Changes to a nanobody against pyocin activator protein PrtN

The target is pyocin activator protein PrtN from Rhodobacterales: MQTIWLLMAKHEGSAVISADRVRLDYFEGMSREVFIKKVDSGEIPLPLTRLGQGQKATKCIHITDLAKYIDDCTEAARKELKRKIN

The starting nanobody, numbered sequentially along its chain: EVQLVESGGGLVQPGGSLRLSCAASGFTDVLHFESWVRQAPGKGLEWVATIEPLTGTADYVDSVQGRFTISRDNAKKSLYLQMNSLRAEDTAVYYCARTQVDLSKPKLKIVKRGQGTLVTVSS

Predicted complex (target, then binder):
Amino acid sequence: MQTIWLLMAKHEGSAVISADRVRLDYFEGMSREVFIKKVDSGEIPLPLTRLGQGQKATKCIHITDLAKYIDDCTEAARKELKRKIN
Amino acid sequence: EVQLVESGGGLVQPGGSLRLSCAASGFTDVLHFESWVRQAPGKGLEWVATIEPLTGTADYVDSVQGRFTISRDNAKKSLYLQMNSLRAEDTAVYYCARTQVDLSKPKLKIVKRGQGTLVTVSS
Repeated sequence: MQTIWLLMAKHEGSAVISADRVRLDYFEGMSREVFIKKVDSGEIPLPLTRLGQGQKATKCIHITDLAKYIDDCTEAARKELKRKIN
Repeated sequence: EVQLVESGGGLVQPGGSLRLSCAASGFTDVLHFESWVRQAPGKGLEWVATIEPLTGTADYVDSVQGRFTISRDNAKKSLYLQMNSLRAEDTAVYYCARTQVDLSKPKLKIVKRGQGTLVTVSS
């Protein structure tokens, strides 16, 4: 089962998810300000998209970018597990 | 909140087999994995095997590859570790664990674990 399908099921089929929802669901314990700073700097490589205009523009993350990041982190975690044991 | 409880440990001779079991959560999450970890006397925790519950994709530490099989019975909501060709170095307390990928620092972290079941492999 692909990561994107699980994300779509969790996020009710939305193609974009607000950055704050992503933070709350996947980056537990990180403040809003720290999360946005790390995303803006590229430390967390999730491109931000603004939806809407003016002061109400919502910063969002596309579900395909989130799925790729999750998959990349999962692979890195598997490699870290093997390194620690060697 | 359901506690994780392991069973099936015991004393076996080298070359023997044991099957460990554990009640497992039915919840699905893209970060969620189910794992067996172990702690040998005087040593730290070591990852043994990990399974993604929905796909059945499994990964093993090299020292147990080909000898141990992790599996999940979704109907019984149970996690298993079949351990064959046991060796003295497999002696440890084995823990069933719910694990999760940490997206801030890509590694598996233990979210919840049981109290452990002792496996002793000795002549």

No binding was measured; every structure and outcome here is a computed prediction.

Round 1 makes the change L108F in the binder's CDR3 loop, where leucine rests against A77 on a target helix. If L108F is applied, binding is predicted to go up, and this design becomes the reference. The phenylalanine keeps that contact and extends to target R78 and L81, while binder V30 picks up target I70. The larger ring probably covers more of the helix face than leucine can.

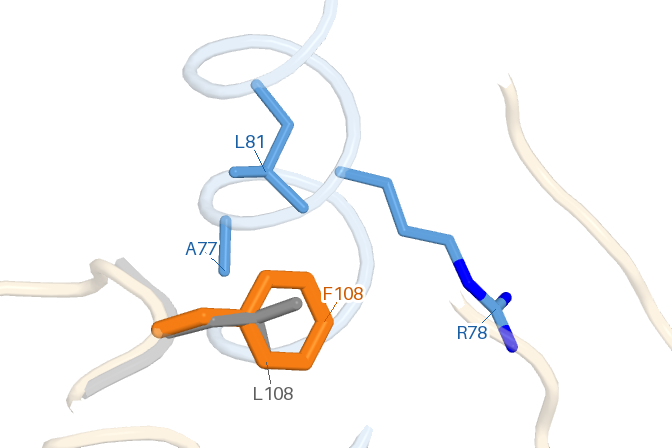
L108F beside target A77, R78 and L81, with the old side chain gray, the new one orange and target residues blue. Throughout, dashed lines are the polar contacts of just the one model drawn; only those that persist from model to model count as bonds in the text.

Round 2 tries L103M in CDR3. The leucine sits among target F27, Y69, I70 and C73, and its backbone hydrogen-bonds to Y69. In this model, L103M appears to leave the binder worse at binding, so the reference stands. Methionine keeps all these contacts and adds target Y26, so contacts alone do not explain the loss. Its more flexible chain may cost more to hold in place.

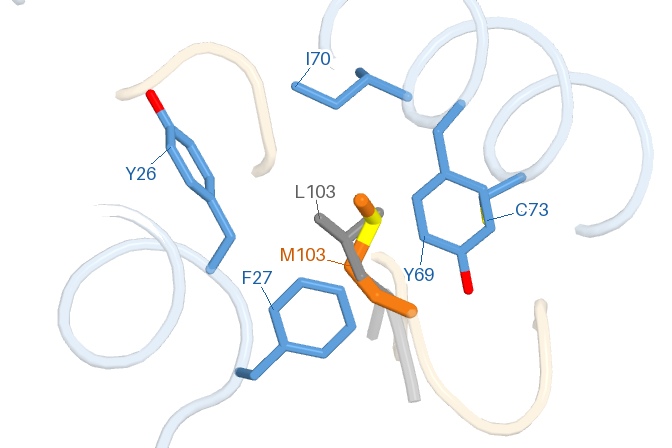
L103M with target Y26, F27, Y69, I70 and C73.

Round 3 tests S104M next door, where serine only grazes F27 and M30 in a target loop. With S104M, the predicted interaction is essentially undisturbed, and serine stays. Methionine lies against both residues and reaches target K38, E43 and I44. Covering this partly charged patch apparently brings little net benefit.

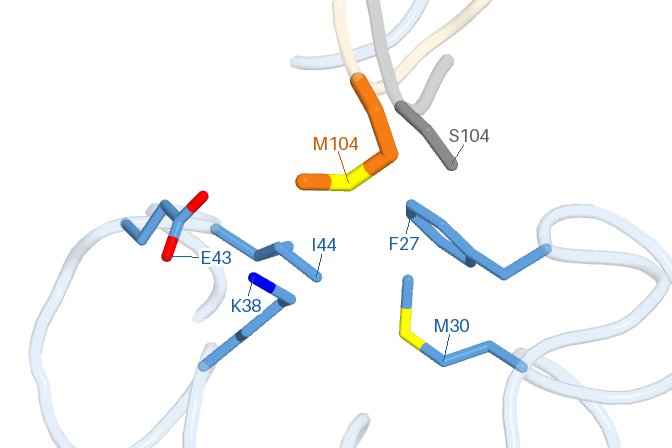
S104M with target F27, M30, K38, E43 and I44.

Round 4 introduces L54N in CDR2, where leucine leans on target L6. The L54N variant's modelled binding parallels that of the reference, which is retained. Asparagine still meets L6, although binder E52 loses a salt bridge to target R78. Position 54 seems to tolerate a polar side chain of similar size.

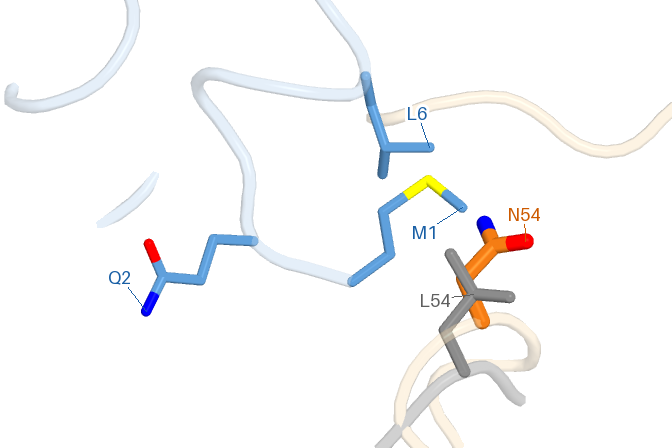
L54N with target M1, Q2 and L6.

Round 5 tries L103I, replacing the leucine that contacts target F27, Y69, I70 and C73. Compared with the reference, L103I produces looser predicted binding and is dropped. Isoleucine loses both the contact with I70 and the backbone hydrogen bond to Y69. The two side chains are equal in size, so shape is the likely cause: isoleucine branches closer to the backbone.

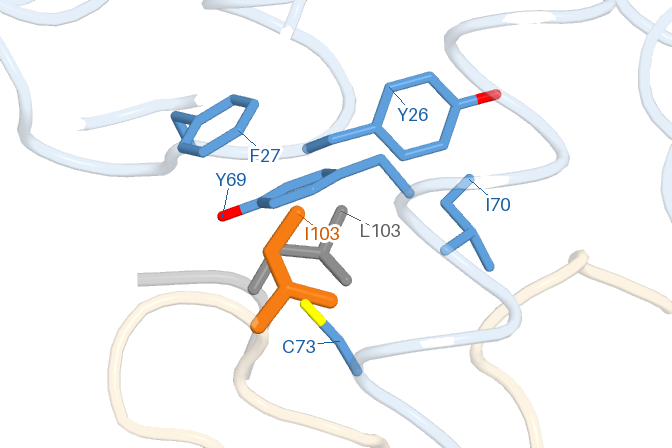
L103I with target Y26, F27, Y69, I70 and C73.

Round 6 tests T57R in CDR2, where threonine just brushes target R78. If T57R is applied, binding is expected to rise, and the change joins L108F in the reference. Arginine forms a salt bridge with target E75 and lies alongside R78. The attraction to E75 and the added packing plausibly outweigh the repulsion between the neighboring arginines.

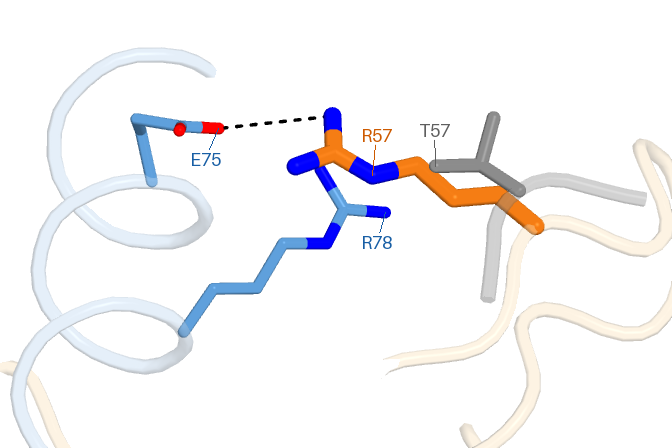
T57R with target E75 and R78.

Round 7 makes the change Q100R at a CDR3 glutamine that has no lasting contact with the target. In this model, Q100R appears to leave the binder no better or worse, and it is not kept. Arginine hydrogen-bonds to the backbone of target Y26 and forms a salt bridge with target E28, while binder V101 loses target A77. The new polar bonds may only repay the cost of shedding water.

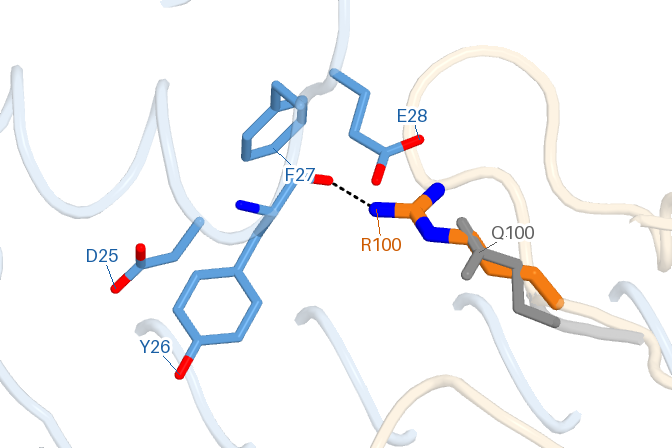
Q100R with target D25, Y26, F27 and E28.

Round 8 tries L103W. In the current reference, the leucine nestles against target Y26, F27, I70 and C73, with its backbone bonded to Y69. Due to L103W, the computed interaction is undermined, so leucine stays. Tryptophan retains the same partners, and binder P106 gains target A76. The contacts give no clear reason, though the bulky ring system may fit the site awkwardly.

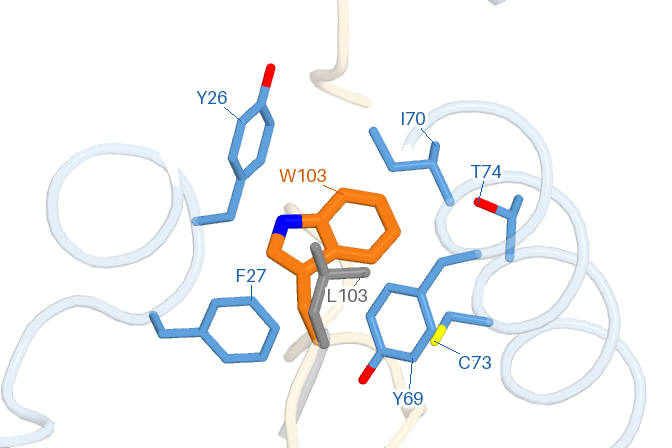
L103W with target Y26, F27, Y69, I70, C73 and T74.

Round 9 tests L103F at the same leucine, in the hydrophobic cluster of target Y26, F27, I70 and C73. The L103F variant's predicted binding underperforms the reference, and it is set aside. Phenylalanine preserves these contacts and the hydrogen bond, and also presses on target Y69. As with tryptophan, a flat, rigid ring may match the surface less well than leucine does.

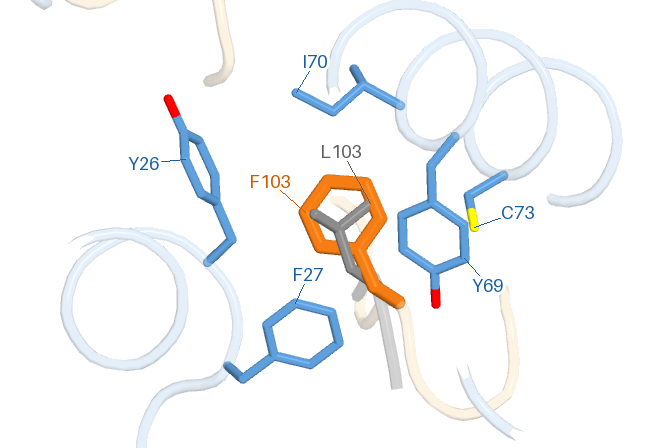
L103F with target Y26, F27, Y69, I70 and C73.

Round 10 applies L103M to the reference that now carries R57, with leucine again starting against target Y26, F27, I70 and C73. Compared with that reference, L103M produces looser modelled binding and is discarded. Methionine holds the existing contacts and adds packing against target Y69, and binder P106 reaches target A76. The agreement with round 2 suggests a local preference for leucine, with or without R57.

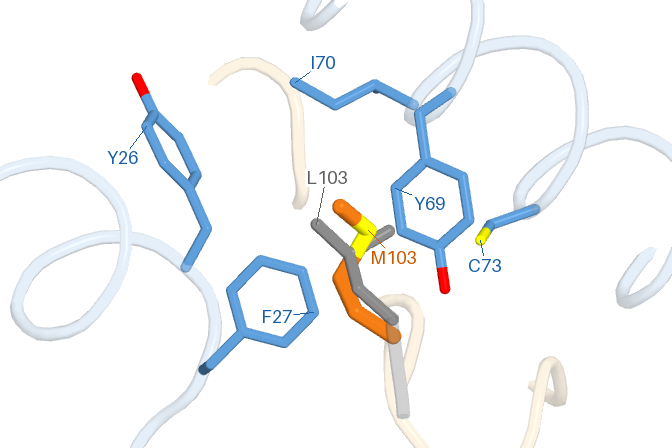
L103M among target Y26, F27, Y69, I70 and C73.

Round 11 introduces S104Y at the serine that skims target F27 and M30. If S104Y is applied, binding is predicted to stay about flat, so the reference is unchanged. Tyrosine spreads over target F27, M30, K38, E43 and I44, hydrogen-bonding to K38 and E43, and binder P106 meets target A76. As with methionine here, the cost of burying charged groups may cancel the gain from a wider footprint.

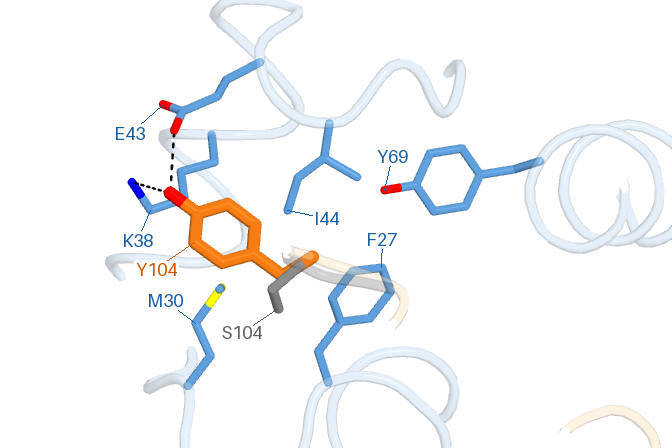
S104Y with target F27, M30, K38, E43, I44 and Y69.

Round 12 tries L103V, shortening the side chain that spans target Y26, F27, I70 and C73. In this model, L103V appears to leave the binder far worse at binding, and leucine is kept. Valine holds only F27 and C73, and the backbone bond to target Y69 disappears, although binder P106 gains target A76. Valine branches early like isoleucine and has less reach, which probably explains the larger loss.

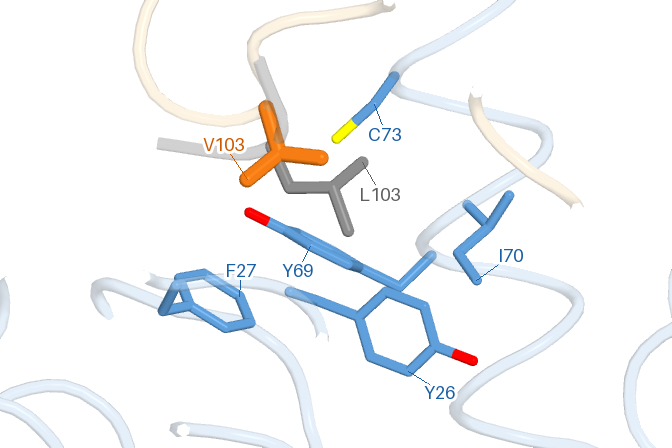
L103V with target Y26, F27, Y69, I70 and C73.

Round 13 tests R57L at the CDR2 arginine that pairs with target E75 and lies against R78. Due to R57L, the predicted interaction is weakened, so arginine remains. Leucine has no salt bridge and makes only glancing contact with R78, much as threonine did. This supports the inference that arginine's charge and reach are worth the nearby like charge.

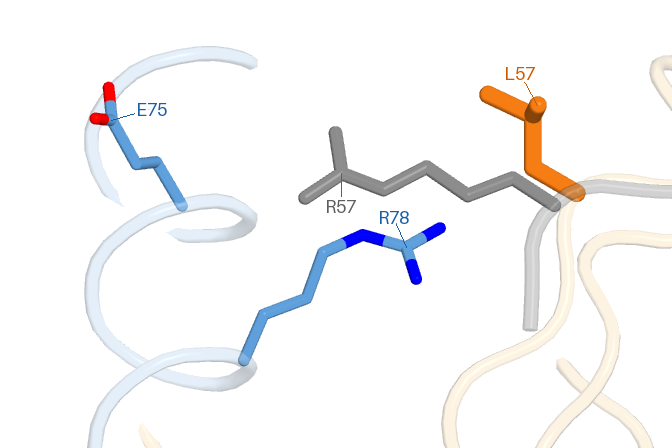
R57L with target E75 and R78.

Round 14 makes the change L103Q, placing an amide where leucine meets target Y26, F27, I70 and C73. The L103Q variant's computed binding falls far below the reference, and it is dropped. Glutamine keeps Y26, F27 and the backbone bond to target Y69 but loses I70 and C73, while binder P106 adds target A76. A polar group is probably poorly compensated for leaving water to enter this hydrophobic site.

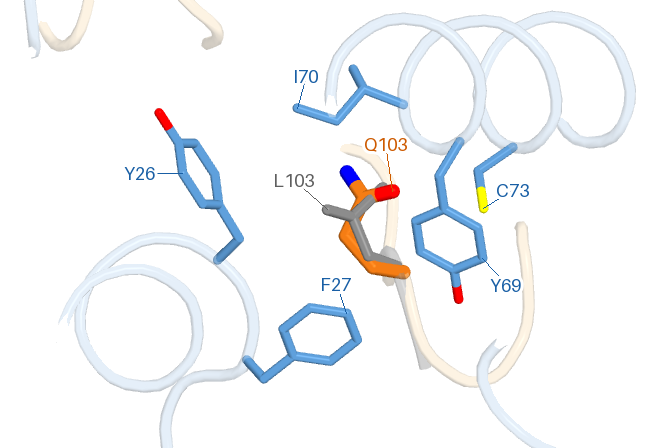
L103Q with target Y26, F27, Y69, I70 and C73.

Round 15 tries K107R in CDR3, where lysine lightly brushes target A77 and E80. Compared with the reference, K107R produces tighter predicted binding, and it is carried forward alongside L108F and T57R. Arginine makes only faint contact with A77, so the contacts do not account for the gain.

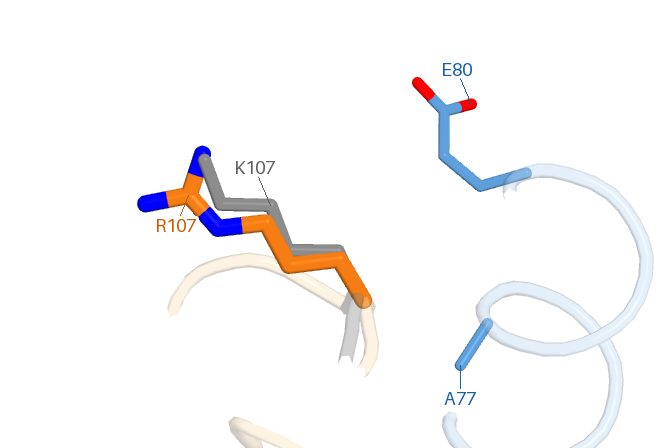
K107R with target A77 and E80.

Round 16 applies Q100R with R107 in place, the glutamine still having no stable partner on the target. If Q100R is applied here, binding is expected to stay level, and glutamine is retained. Arginine again hydrogen-bonds to the backbone of target Y26, this time without the salt bridge to E28. Polar contacts from this position seem to add little in either background.

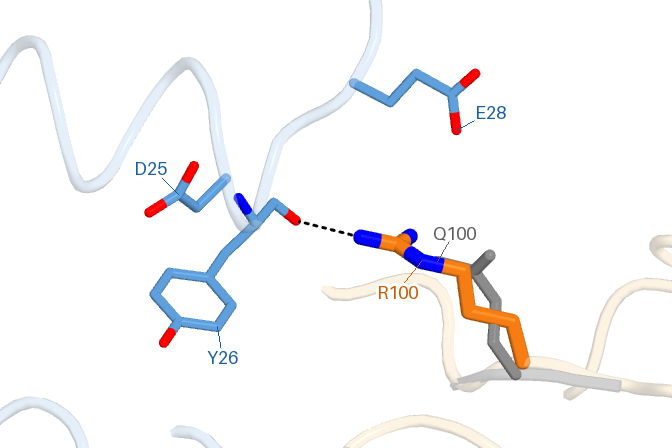
Q100R with target D25, Y26 and E28.

Round 17 tests E52V in CDR2, where glutamate forms a salt bridge with target R78. In this model, E52V appears to leave the binder worse at binding, so glutamate stays. Valine scarcely reaches R78, and binder L103 loses target Y26. The missing charge pair is a plausible cause, but perhaps not the whole cause, since the same bridge vanishes in round 4 without a clear penalty.

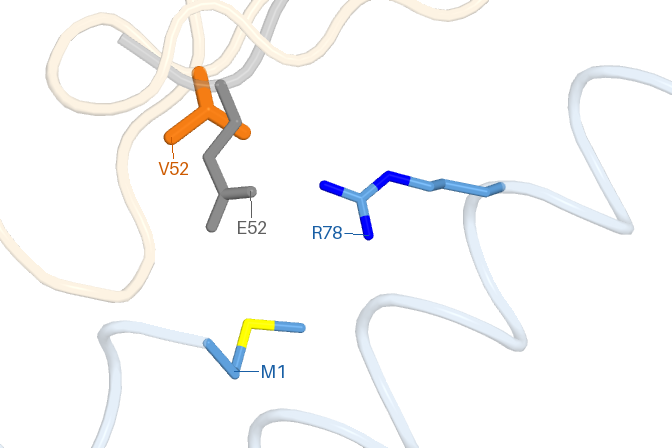
E52V with target M1 and R78.

Round 18 introduces F108P at the CDR3 ring that covers target A77, R78 and L81. Due to F108P, the modelled interaction is severely undermined, and the reference stands. Proline touches target A77, E80 and L81 but gives up R78. Elsewhere, binder D59 stops packing against R78, binder V30 loses target T3, and binder W47 gains target K82. These scattered shifts suggest that losing the ring and constraining the backbone alter how the nanobody sits.

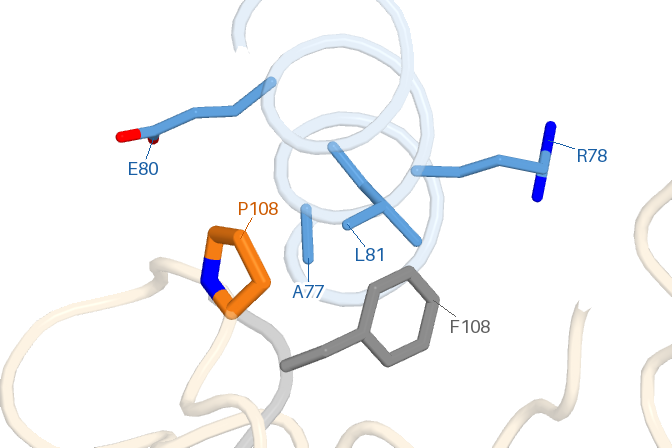
F108P with target A77, R78, E80 and L81.

The best design overall carries L108F, T57R and K107R. It is predicted to bind far better than the starting nanobody, with moderate confidence in the modelled interface.

Its sequence is: EVQLVESGGGLVQPGGSLRLSCAASGFTDVLHFESWVRQAPGKGLEWVATIEPLTGRADYVDSVQGRFTISRDNAKKSLYLQMNSLRAEDTAVYYCARTQVDLSKPRFKIVKRGQGTLVTVSS

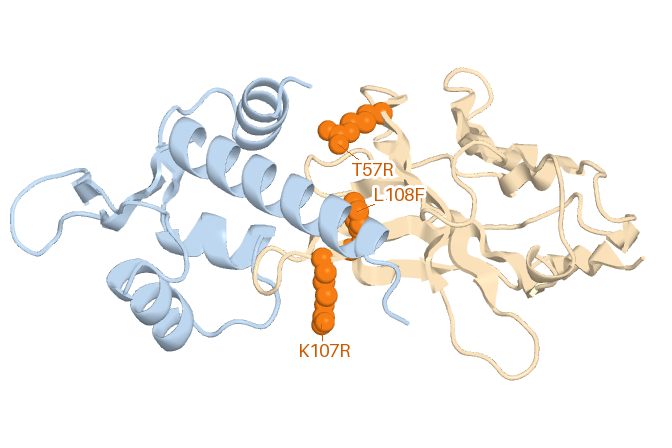
The whole final complex, with the target pale blue, the binder pale orange and the side chains that differ from the start as orange spheres.

The predictions favor a binder with leucine at position 103, seated among target Y26, F27, Y69, I70 and C73 and hydrogen-bonded through its backbone to Y69. They also favor phenylalanine at 108, lying across target A77, R78 and L81. In CDR2 they favor complementary charges, with arginine at 57 facing target E75 and glutamate at 52 facing target R78, which also pairs with binder D59. Arginine is preferred to lysine at 107, for no evident structural reason. Binder V30, L31, F33, W47, T50, V61, V101 and P106 supply further, mostly hydrophobic packing, though none of them is varied here.

The predictions disfavor every replacement tried at 103, especially short valine and polar glutamine, along with proline at 108 and aliphatic residues in place of the charges at 52 and 57. Asparagine is tolerated at 54, and the larger side chains tried at 100 and 104 add contacts without improving predicted binding. On this target, matching shape and charge at a few positions appears to matter more than touching additional residues.